# Antibody Fv substitutions against S-adenosylmethionine decarboxylase

The target is S-adenosylmethionine decarboxylase from Actinomycetes.

Target sequence: MPEFEFSGRHVVADLYGISPSVINDDALIMRSLEAGIRRAGATICGTQVKNFTPSGFTALYLLSESHVSVHTYPDELSLFFDAFTCGSRCRPELIISELVAALGECEHRVKVLDRGVECEVDATQLVG

Starting Fv, numbered sequentially along each chain: VH: QVQLQESGPGLVKPSETLSLTCTVSGFSVSDHNLHWVRQAPGKGLEWLGVIDIFGITYYNTPFTSRLTISVDTSKNQFSLKLSSVTAADTAVYYCARLNYGRSHHWGQGTLVTVSS VL: EIVLTQSPDFQSVTPKEKVTITCRASQSVLDLLHWYQQKPDQSPKLLIKHANELLSGIPSRFSGSGSGTDFTLTINSLEAEDAATYYCQQSLQYPYTFGQGTKLEIK

This is the structural model for those sequences.
Amino acid sequence: MPEFEFSGRHVVADLYGISPSVINDDALIMRSLEAGIRRAGATICGTQVKNFTPSGFTALYLLSESHVSVHTYPDELSLFFDAFTCGSRCRPELIISELVAALGECEHRVKVLDRGVECEVDATQLVG
Amino acid sequence: QVQLQESGPGLVKPSETLSLTCTVSGFSVSDHNLHWVRQAPGKGLEWLGVIDIFGITYYNTPFTSRLTISVDTSKNQFSLKLSSVTAADTAVYYCARLNYGRSHHWGQGTLVTVSS
Amino acid sequence: EIVLTQSPDFQSVTPKEKVTITCRASQSVLDLLHWYQQKPDQSPKLLIKHANELLSGIPSRFSGSGSGTDFTLTINSLEAEDAATYYCQQSLQYPYTFGQGTKLEIK
Repeated sequence: MPEFEFSGRHVVADLYGISPSVINDDALIMRSLEAGIRRAGATICGTQVKNFTPSGFTALYLLSESHVSVHTYPDELSLFFDAFTCGSRCRPELIISELVAALGECEHRVKVLDRGVECEVDATQLVG
Repeated sequence: QVQLQESGPGLVKPSETLSLTCTVSGFSVSDHNLHWVRQAPGKGLEWLGVIDIFGITYYNTPFTSRLTISVDTSKNQFSLKLSSVTAADTAVYYCARLNYGRSHHWGQGTLVTVSS
Repeated sequence: EIVLTQSPDFQSVTPKEKVTITCRASQSVLDLLHWYQQKPDQSPKLLIKHANELLSGIPSRFSGSGSGTDFTLTINSLEAEDAATYYCQQSLQYPYTFGQGTKLEIK
């Protein structure tokens, strides 16, 4: 049993303004995600891909430490990303850093959530 | 709206550290990758490095031992330090947001002269 | 490191002529090739991004073409204010690199 059992880090990101050549290069996107997963300290257990008509794809990576997903929207030159890893050993932010570096600089909106952290709630509202 | 402005000493002595600050308005330094580029007098543009939104840095090969790029989110600034300078480091230094997916922005540039 | 080689290094041109500047990359950069204009004592100004996307406010006489390793910036009818140095720049991978520059002067 690991010492840090009920926690994780969740990174969600929107990437916009990706060049037409890059957003349509599924192999580049997938190689970049896989390189980022390794840099994050995570291990790929399995991958599922769905291609859409006329374009775009979804990739899901099952990790020993949780998951990564990507959804591409070539008509919007955009992509949605999320990665969750359990504990504090993995650095899922490195996955998105590697992806952005490979996409040739694009606009990105990123949120990082620490999971398993007790949420502070105003006790007067709960007792009321 | 979006502005970047370099500031720092215009004269630095050889062997000392060149230190510049880029003050940013119209966006947060924590939301974008931020670049430094320089141009020696009469020469072309030379990319120095970048710091990403997580603080990860990438430096051009000749500068890996001398260059530090950092961010101060409380002041909405990012900085460049270049150690052990020589006359070859005399240049106009630019900070820039090189976002080709939306809009890009360059600072005005600041000349730094390395002279004794 | 991806090397960008521009041609020519320098060109003196007559107004209203067509000008072509080339940029060759040492390996494919897809469409991640951008063109900058720089006038004396000014910051670089982006003209074209992603090989052929003209930025808002840039005159339509400027155009870009190419992909992979061979790229061209074209000025269809040169104006006096176009006298400047032009740079290509790739953003496929770090380190980002610029071409050596092409200086255009008016005859």

All structures and binding outcomes here are computed, not measured.

## Heavy CDR3, heavy CDR2 and the light-chain edge

Round 1 tries heavy R102K, and predicted affinity improves. Arginine packs against target E107 and forms a salt bridge with it. In this model lysine keeps only the packing, while heavy N99 gains a hydrogen bond to that glutamate, so the slimmer side chain may give its neighbor better access. This becomes the reference.

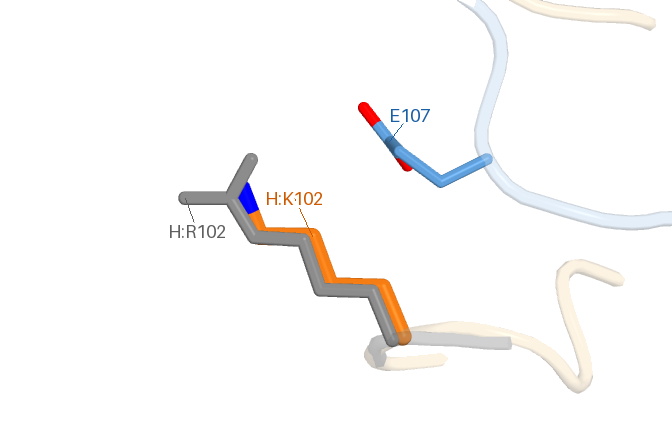
Heavy R102K beside target E107, with the old side chain gray, the new one orange and the target blue. Throughout, dashed lines are the polar contacts of just the one model drawn; the description keeps to bonds found in a majority of the models.

In round 2, the heavy F54V mutant is expected to bind far less avidly than the reference. The phenylalanine lies across target E93, I96, V110 and V112, whereas the valine variant cannot be placed reliably. In this background, the ring seems necessary to cover that largely hydrophobic patch.

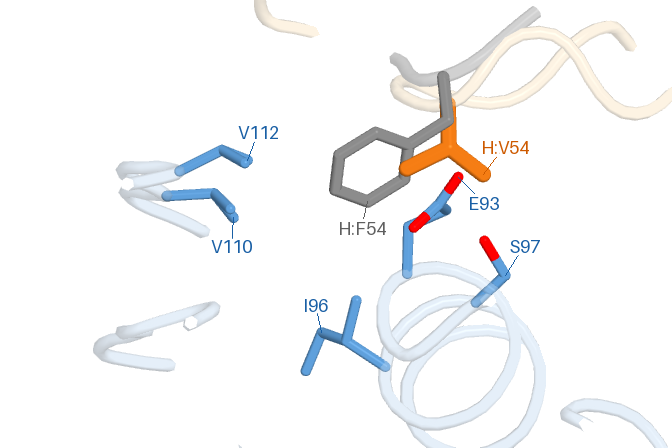
Heavy F54V laid onto the earlier pose, near target E93, I96, V110 and V112.

Round 3 combines heavy N99Y, light H50T and light L92K, and the binder is predicted to hold the target about as firmly. Heavy Y99 lies along target E105, C106 and E107 in place of the hydrogen bond. Light T50 only grazes target S19, where histidine packed, and light K92 stays peripheral. Heavy Y100 and light Y96 gain contacts with target E105, while heavy N33, H35 and K102 lose packing. The reference stays.

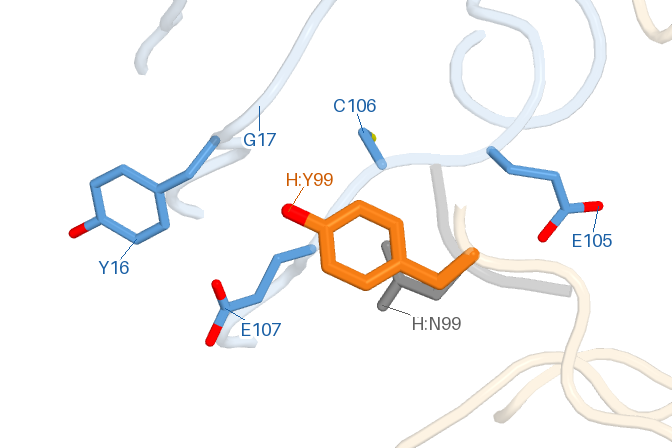
Heavy N99Y with target E105, C106 and E107.

With light H50T alone in round 4, the binder is predicted to underperform the reference by a wide margin. Histidine rests against target S19, and threonine yields no dependable binding pose. Evidently one or both of the other substitutions in round 3 offset this cost.

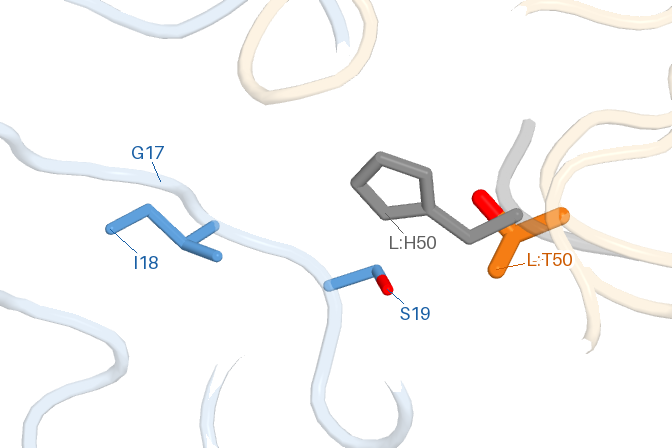
Light H50T near target G17, I18 and S19.

In round 5, the computed affinity conferred by light L92R far exceeds that of the reference. Leucine skims target A101 and A102, and arginine adds only a brush with target L28. Elsewhere, heavy Y100 gains packing against target E105 and heavy F54 loses target V110. These small shifts do not explain so large a gain. Light R92 is carried forward.

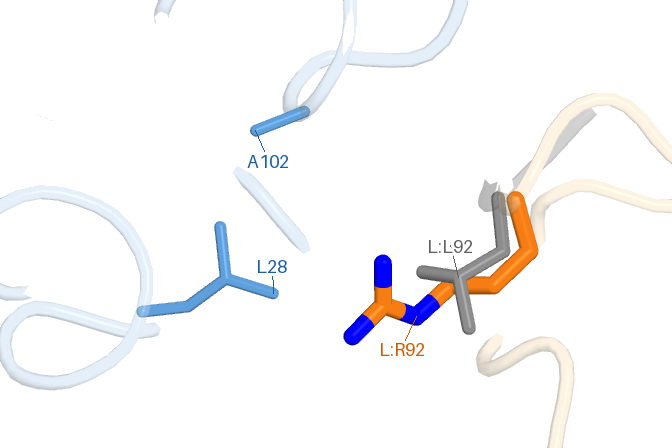
Light L92R near target L28 and A102.

Round 6 tries light R92E, which the modelling suggests leaves the Fv binding much less tightly. Glutamate grazes only target A101. Heavy Y100 loses its packing against target E105, and light Y94 its packing against target A101, though heavy F54 regains target V110. The position may act indirectly, through how the loops settle. Arginine stays.

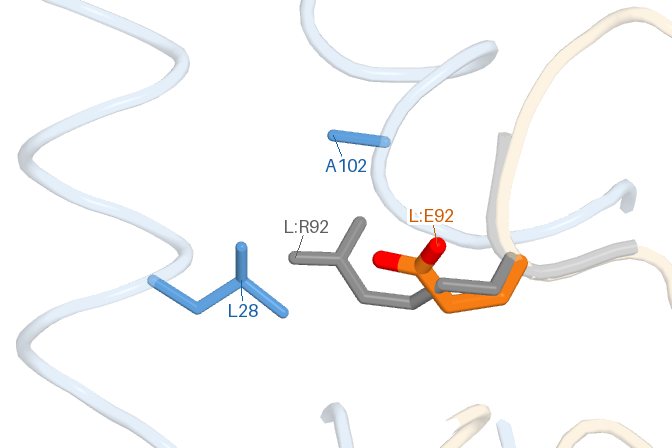
Light R92E near target L28 and A102.

## The CDR2 loops and light CDR1

Round 7 brings heavy D52Y, heavy F54R and light D31L, and predicted affinity is severely compromised. In the reference, heavy D52 hydrogen-bonds to target S97, light D31 to target S19 and S21, and heavy F54 covers the hydrophobic patch. The variant has no trustworthy pose. Removing polar anchors and putting charge on a greasy surface could both hurt, but their effects cannot be separated.

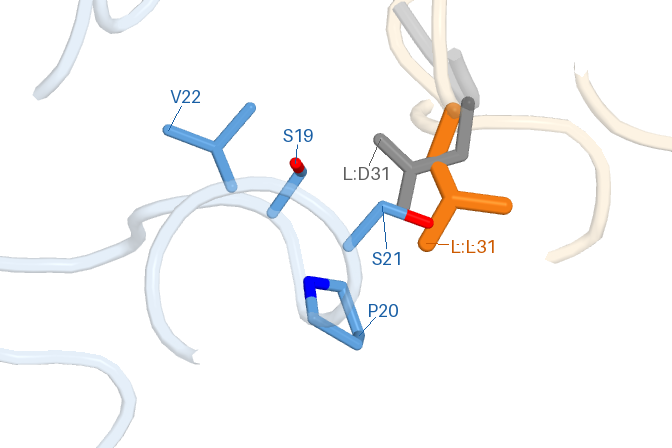
Light D31L laid onto the earlier pose, near target S19, P20, S21 and V22.

In round 8, the light E53D mutant is expected to bind much as the reference does. Shortening the acid removes only a glancing contact with target P20, which apparently contributes little. The reference is unchanged.

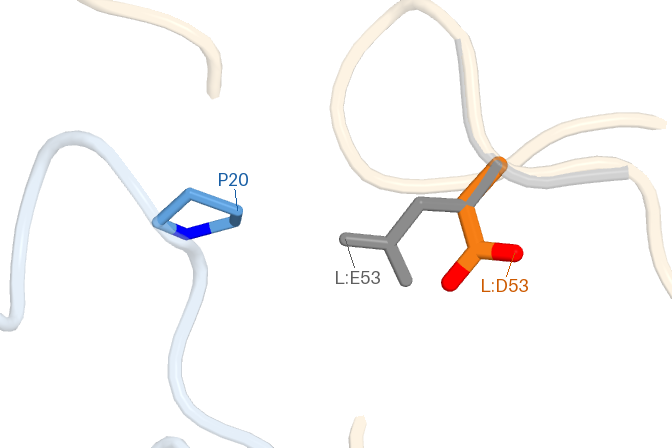
Light E53D near target P20.

With heavy F54L in round 9, the binder is predicted to hold the target less firmly. Leucine still meets target E93 but gives up target I96 and V112. Hydrophobicity alone seems insufficient when the side chain misses the nonpolar part of the patch, and phenylalanine stays.

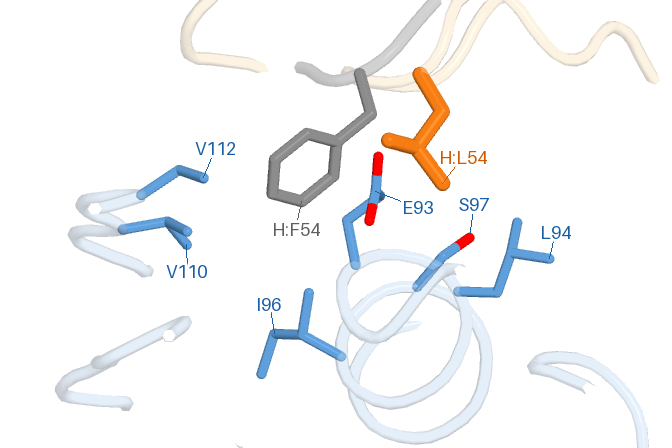
Heavy F54L with target E93, I96 and V112.

## Light CDR3

With light Y94W in place for round 10, the binder roughly matches the reference in predicted affinity. Both rings pack against target A101, but tryptophan lacks the hydrogen bond to target E105. That bond looks dispensable, perhaps because the glutamate has other partners. The substitution is not kept.

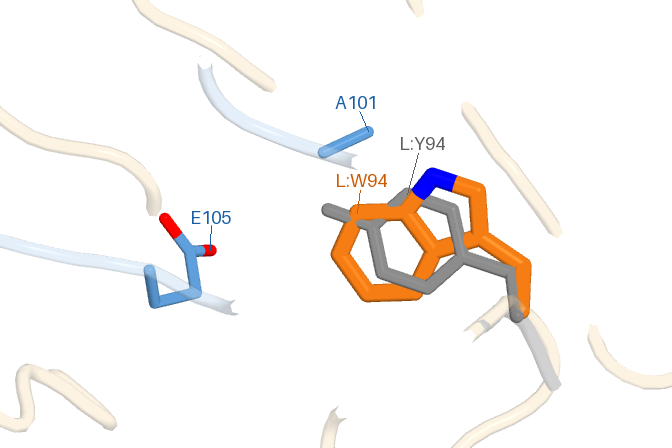
Light Y94W with target A101 and E105.

In round 11, the computed affinity conferred by light S91Y trails far behind that of the reference. Serine hydrogen-bonds to the backbone of target G104, while tyrosine only packs there. Heavy N99 loses its hydrogen bonds to target E107, and light R92 comes close to the like-charged target R31. New hydrogen bonds from heavy S103 and light Y96 do not compensate. The bulky ring probably disturbs the fit around this target loop.

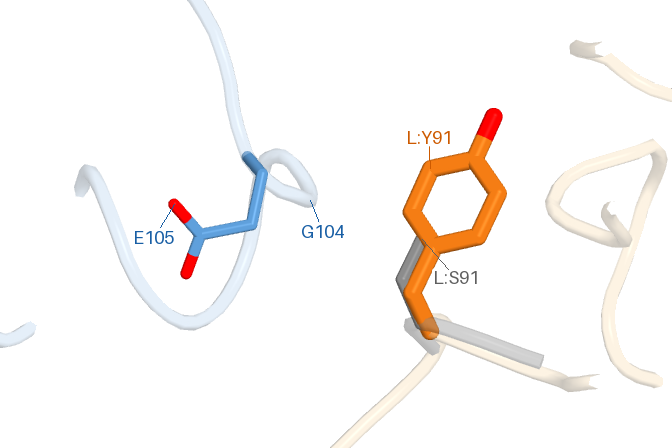
Light S91Y with target G104 and E105.

## Heavy CDR2, heavy CDR3 and the polar contacts

Round 12 tries heavy I56S, which is expected to leave the Fv binding less tightly. Isoleucine packs against target L94, whereas serine merely skims it and target R39. Heavy N99 also loses packing against target E107. Reduced nonpolar contact with the helix is the likely cost, and isoleucine stays.

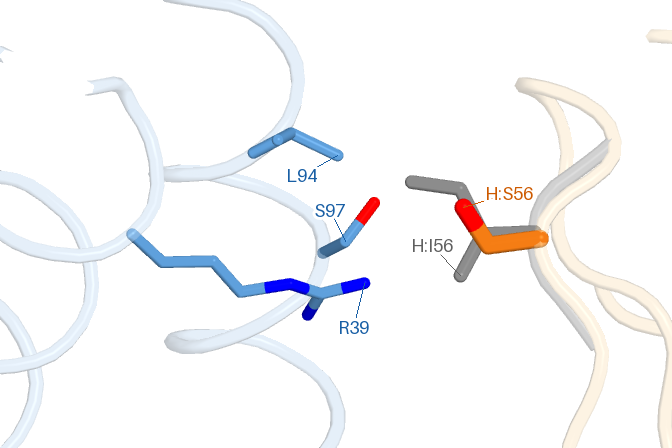
Heavy I56S with target R39, L94 and S97.

For heavy S103G in round 13, predicted affinity is essentially unaltered. Serine hardly reaches target E107 and glycine makes no lasting contact, so there seems little to lose. The reference stands.

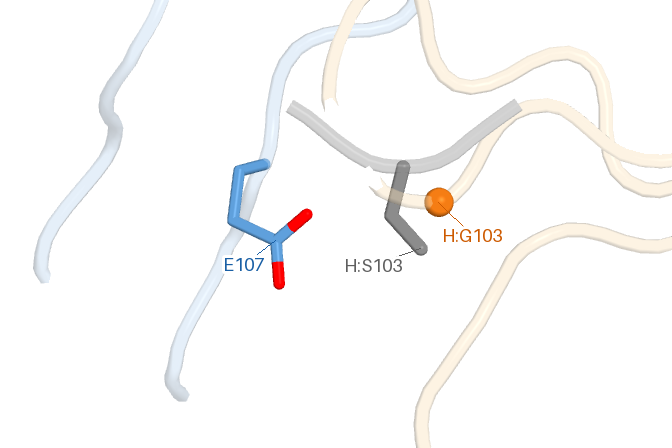
Heavy S103G near target E107.

In round 14, the mutant carrying heavy I53V, F54V and H104A is expected to bind more avidly than the reference. Heavy V53 keeps target H108 and V110, while heavy V54 keeps target E93 and I96 but not V112. Heavy position 104 makes no persistent contact either way. Heavy I56 now packs against target S97, and heavy Y58 hydrogen-bonds to that serine and rests against target R39.

Smaller side chains may let the loop reseat, although no single substitution can take the credit. Heavy F54V fared very poorly in round 2, so its effect depends on the surrounding sequence. All three enter the reference.

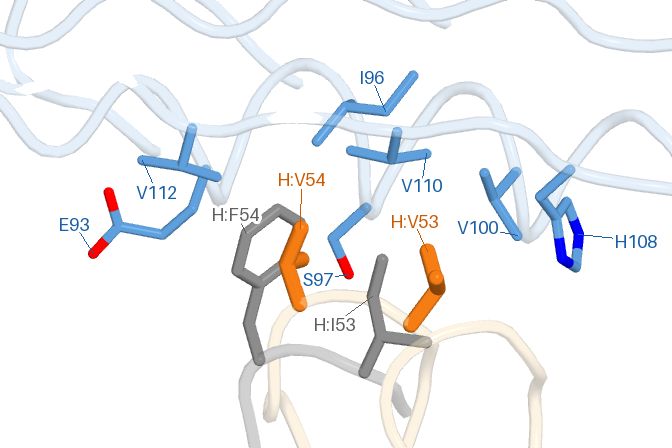
Heavy F54V and I53V with target E93, I96, H108 and V110.

With heavy K102D, light D31K and light Y96A in round 15, the binder is predicted to hold the target far less firmly. Heavy K102 forms a salt bridge with target E107 in the current reference, and aspartate loses contact, plausibly through repulsion. Light K31 touches target S21 but drops the hydrogen bonds to both target serines, and light A96 cannot reach target E105. Any of these losses could dominate, and new contacts from heavy N33 and light Y94 do not make up for them.

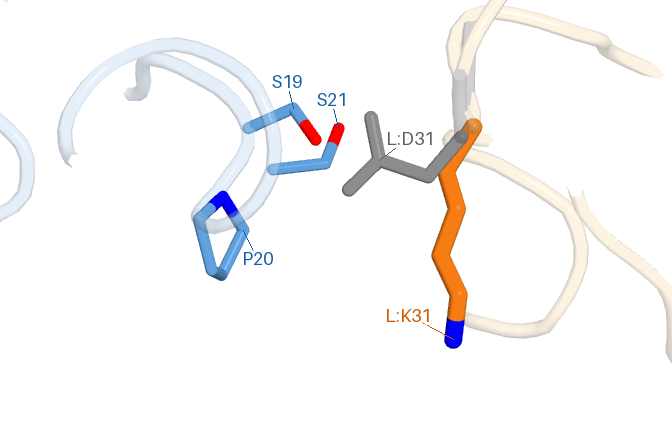
Light D31K with target S19, P20 and S21.

With heavy V54F, N99G and K102N in place for round 16, the binder is predicted to underperform the reference. Phenylalanine adds target V110 and V112, but heavy V53, I56 and Y58 each lose some packing. Heavy G99 forfeits the hydrogen bond to the backbone of target E107, and heavy N102 packs there without a salt bridge. Together, the losses apparently outweigh the ring's wider reach.

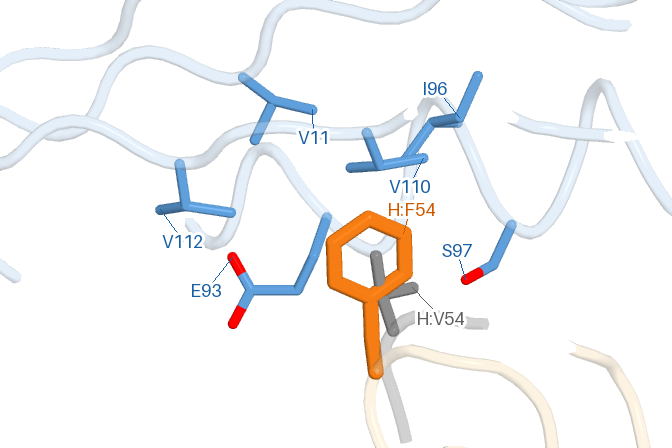
Heavy V54F with target E93, I96, V110 and V112.

## What the target wants from a binder

The best design overall comes from round 14. It carries heavy I53V, F54V, R102K and H104A with light L92R, has a confidently modelled interface, and is predicted to bind far better than the start.

Its sequence: VH: QVQLQESGPGLVKPSETLSLTCTVSGFSVSDHNLHWVRQAPGKGLEWLGVIDVVGITYYNTPFTSRLTISVDTSKNQFSLKLSSVTAADTAVYYCARLNYGKSAHWGQGTLVTVSS VL: EIVLTQSPDFQSVTPKEKVTITCRASQSVLDLLHWYQQKPDQSPKLLIKHANELLSGIPSRFSGSGSGTDFTLTINSLEAEDAATYYCQQSRQYPYTFGQGTKLEIK

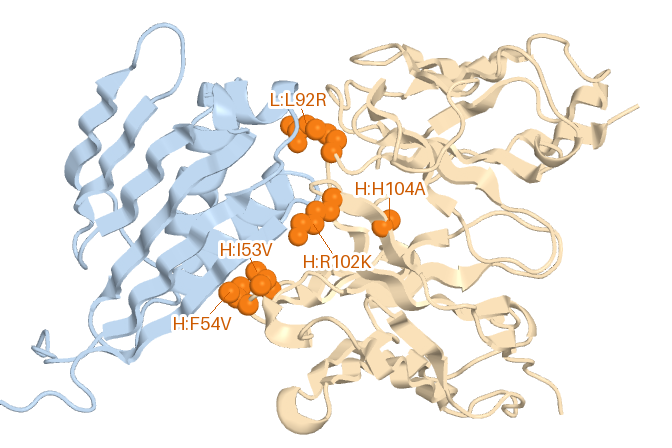
The whole final complex, with the target pale blue, the binder pale orange and side chains that differ from the start as orange spheres.

The predictions favor a polar network around target G104, E105 and E107. Heavy N33, heavy H35, the heavy Y100 backbone and light Y96 hydrogen-bond to target E105. Heavy N99 and a lysine at heavy 102 engage target E107, and the small light S91 reaches the backbone of target G104.

On one flank, they favor nonpolar side chains at heavy 53, 54 and 56, with heavy D52 and Y58 bonding to target S97. Size at heavy 54 is best judged in context, since valine succeeds only in combination. On the other flank, they favor light D31 and H50 beside target S19. Arginine is preferred at light 92, despite nearby target R31 and for reasons the contacts leave unclear.

The predictions argue against an acid at light 92, bulk at light 91, serine at heavy 56, and shrinking light H50 or heavy F54 in isolation. Combinations that strip several polar anchors at once also fare poorly.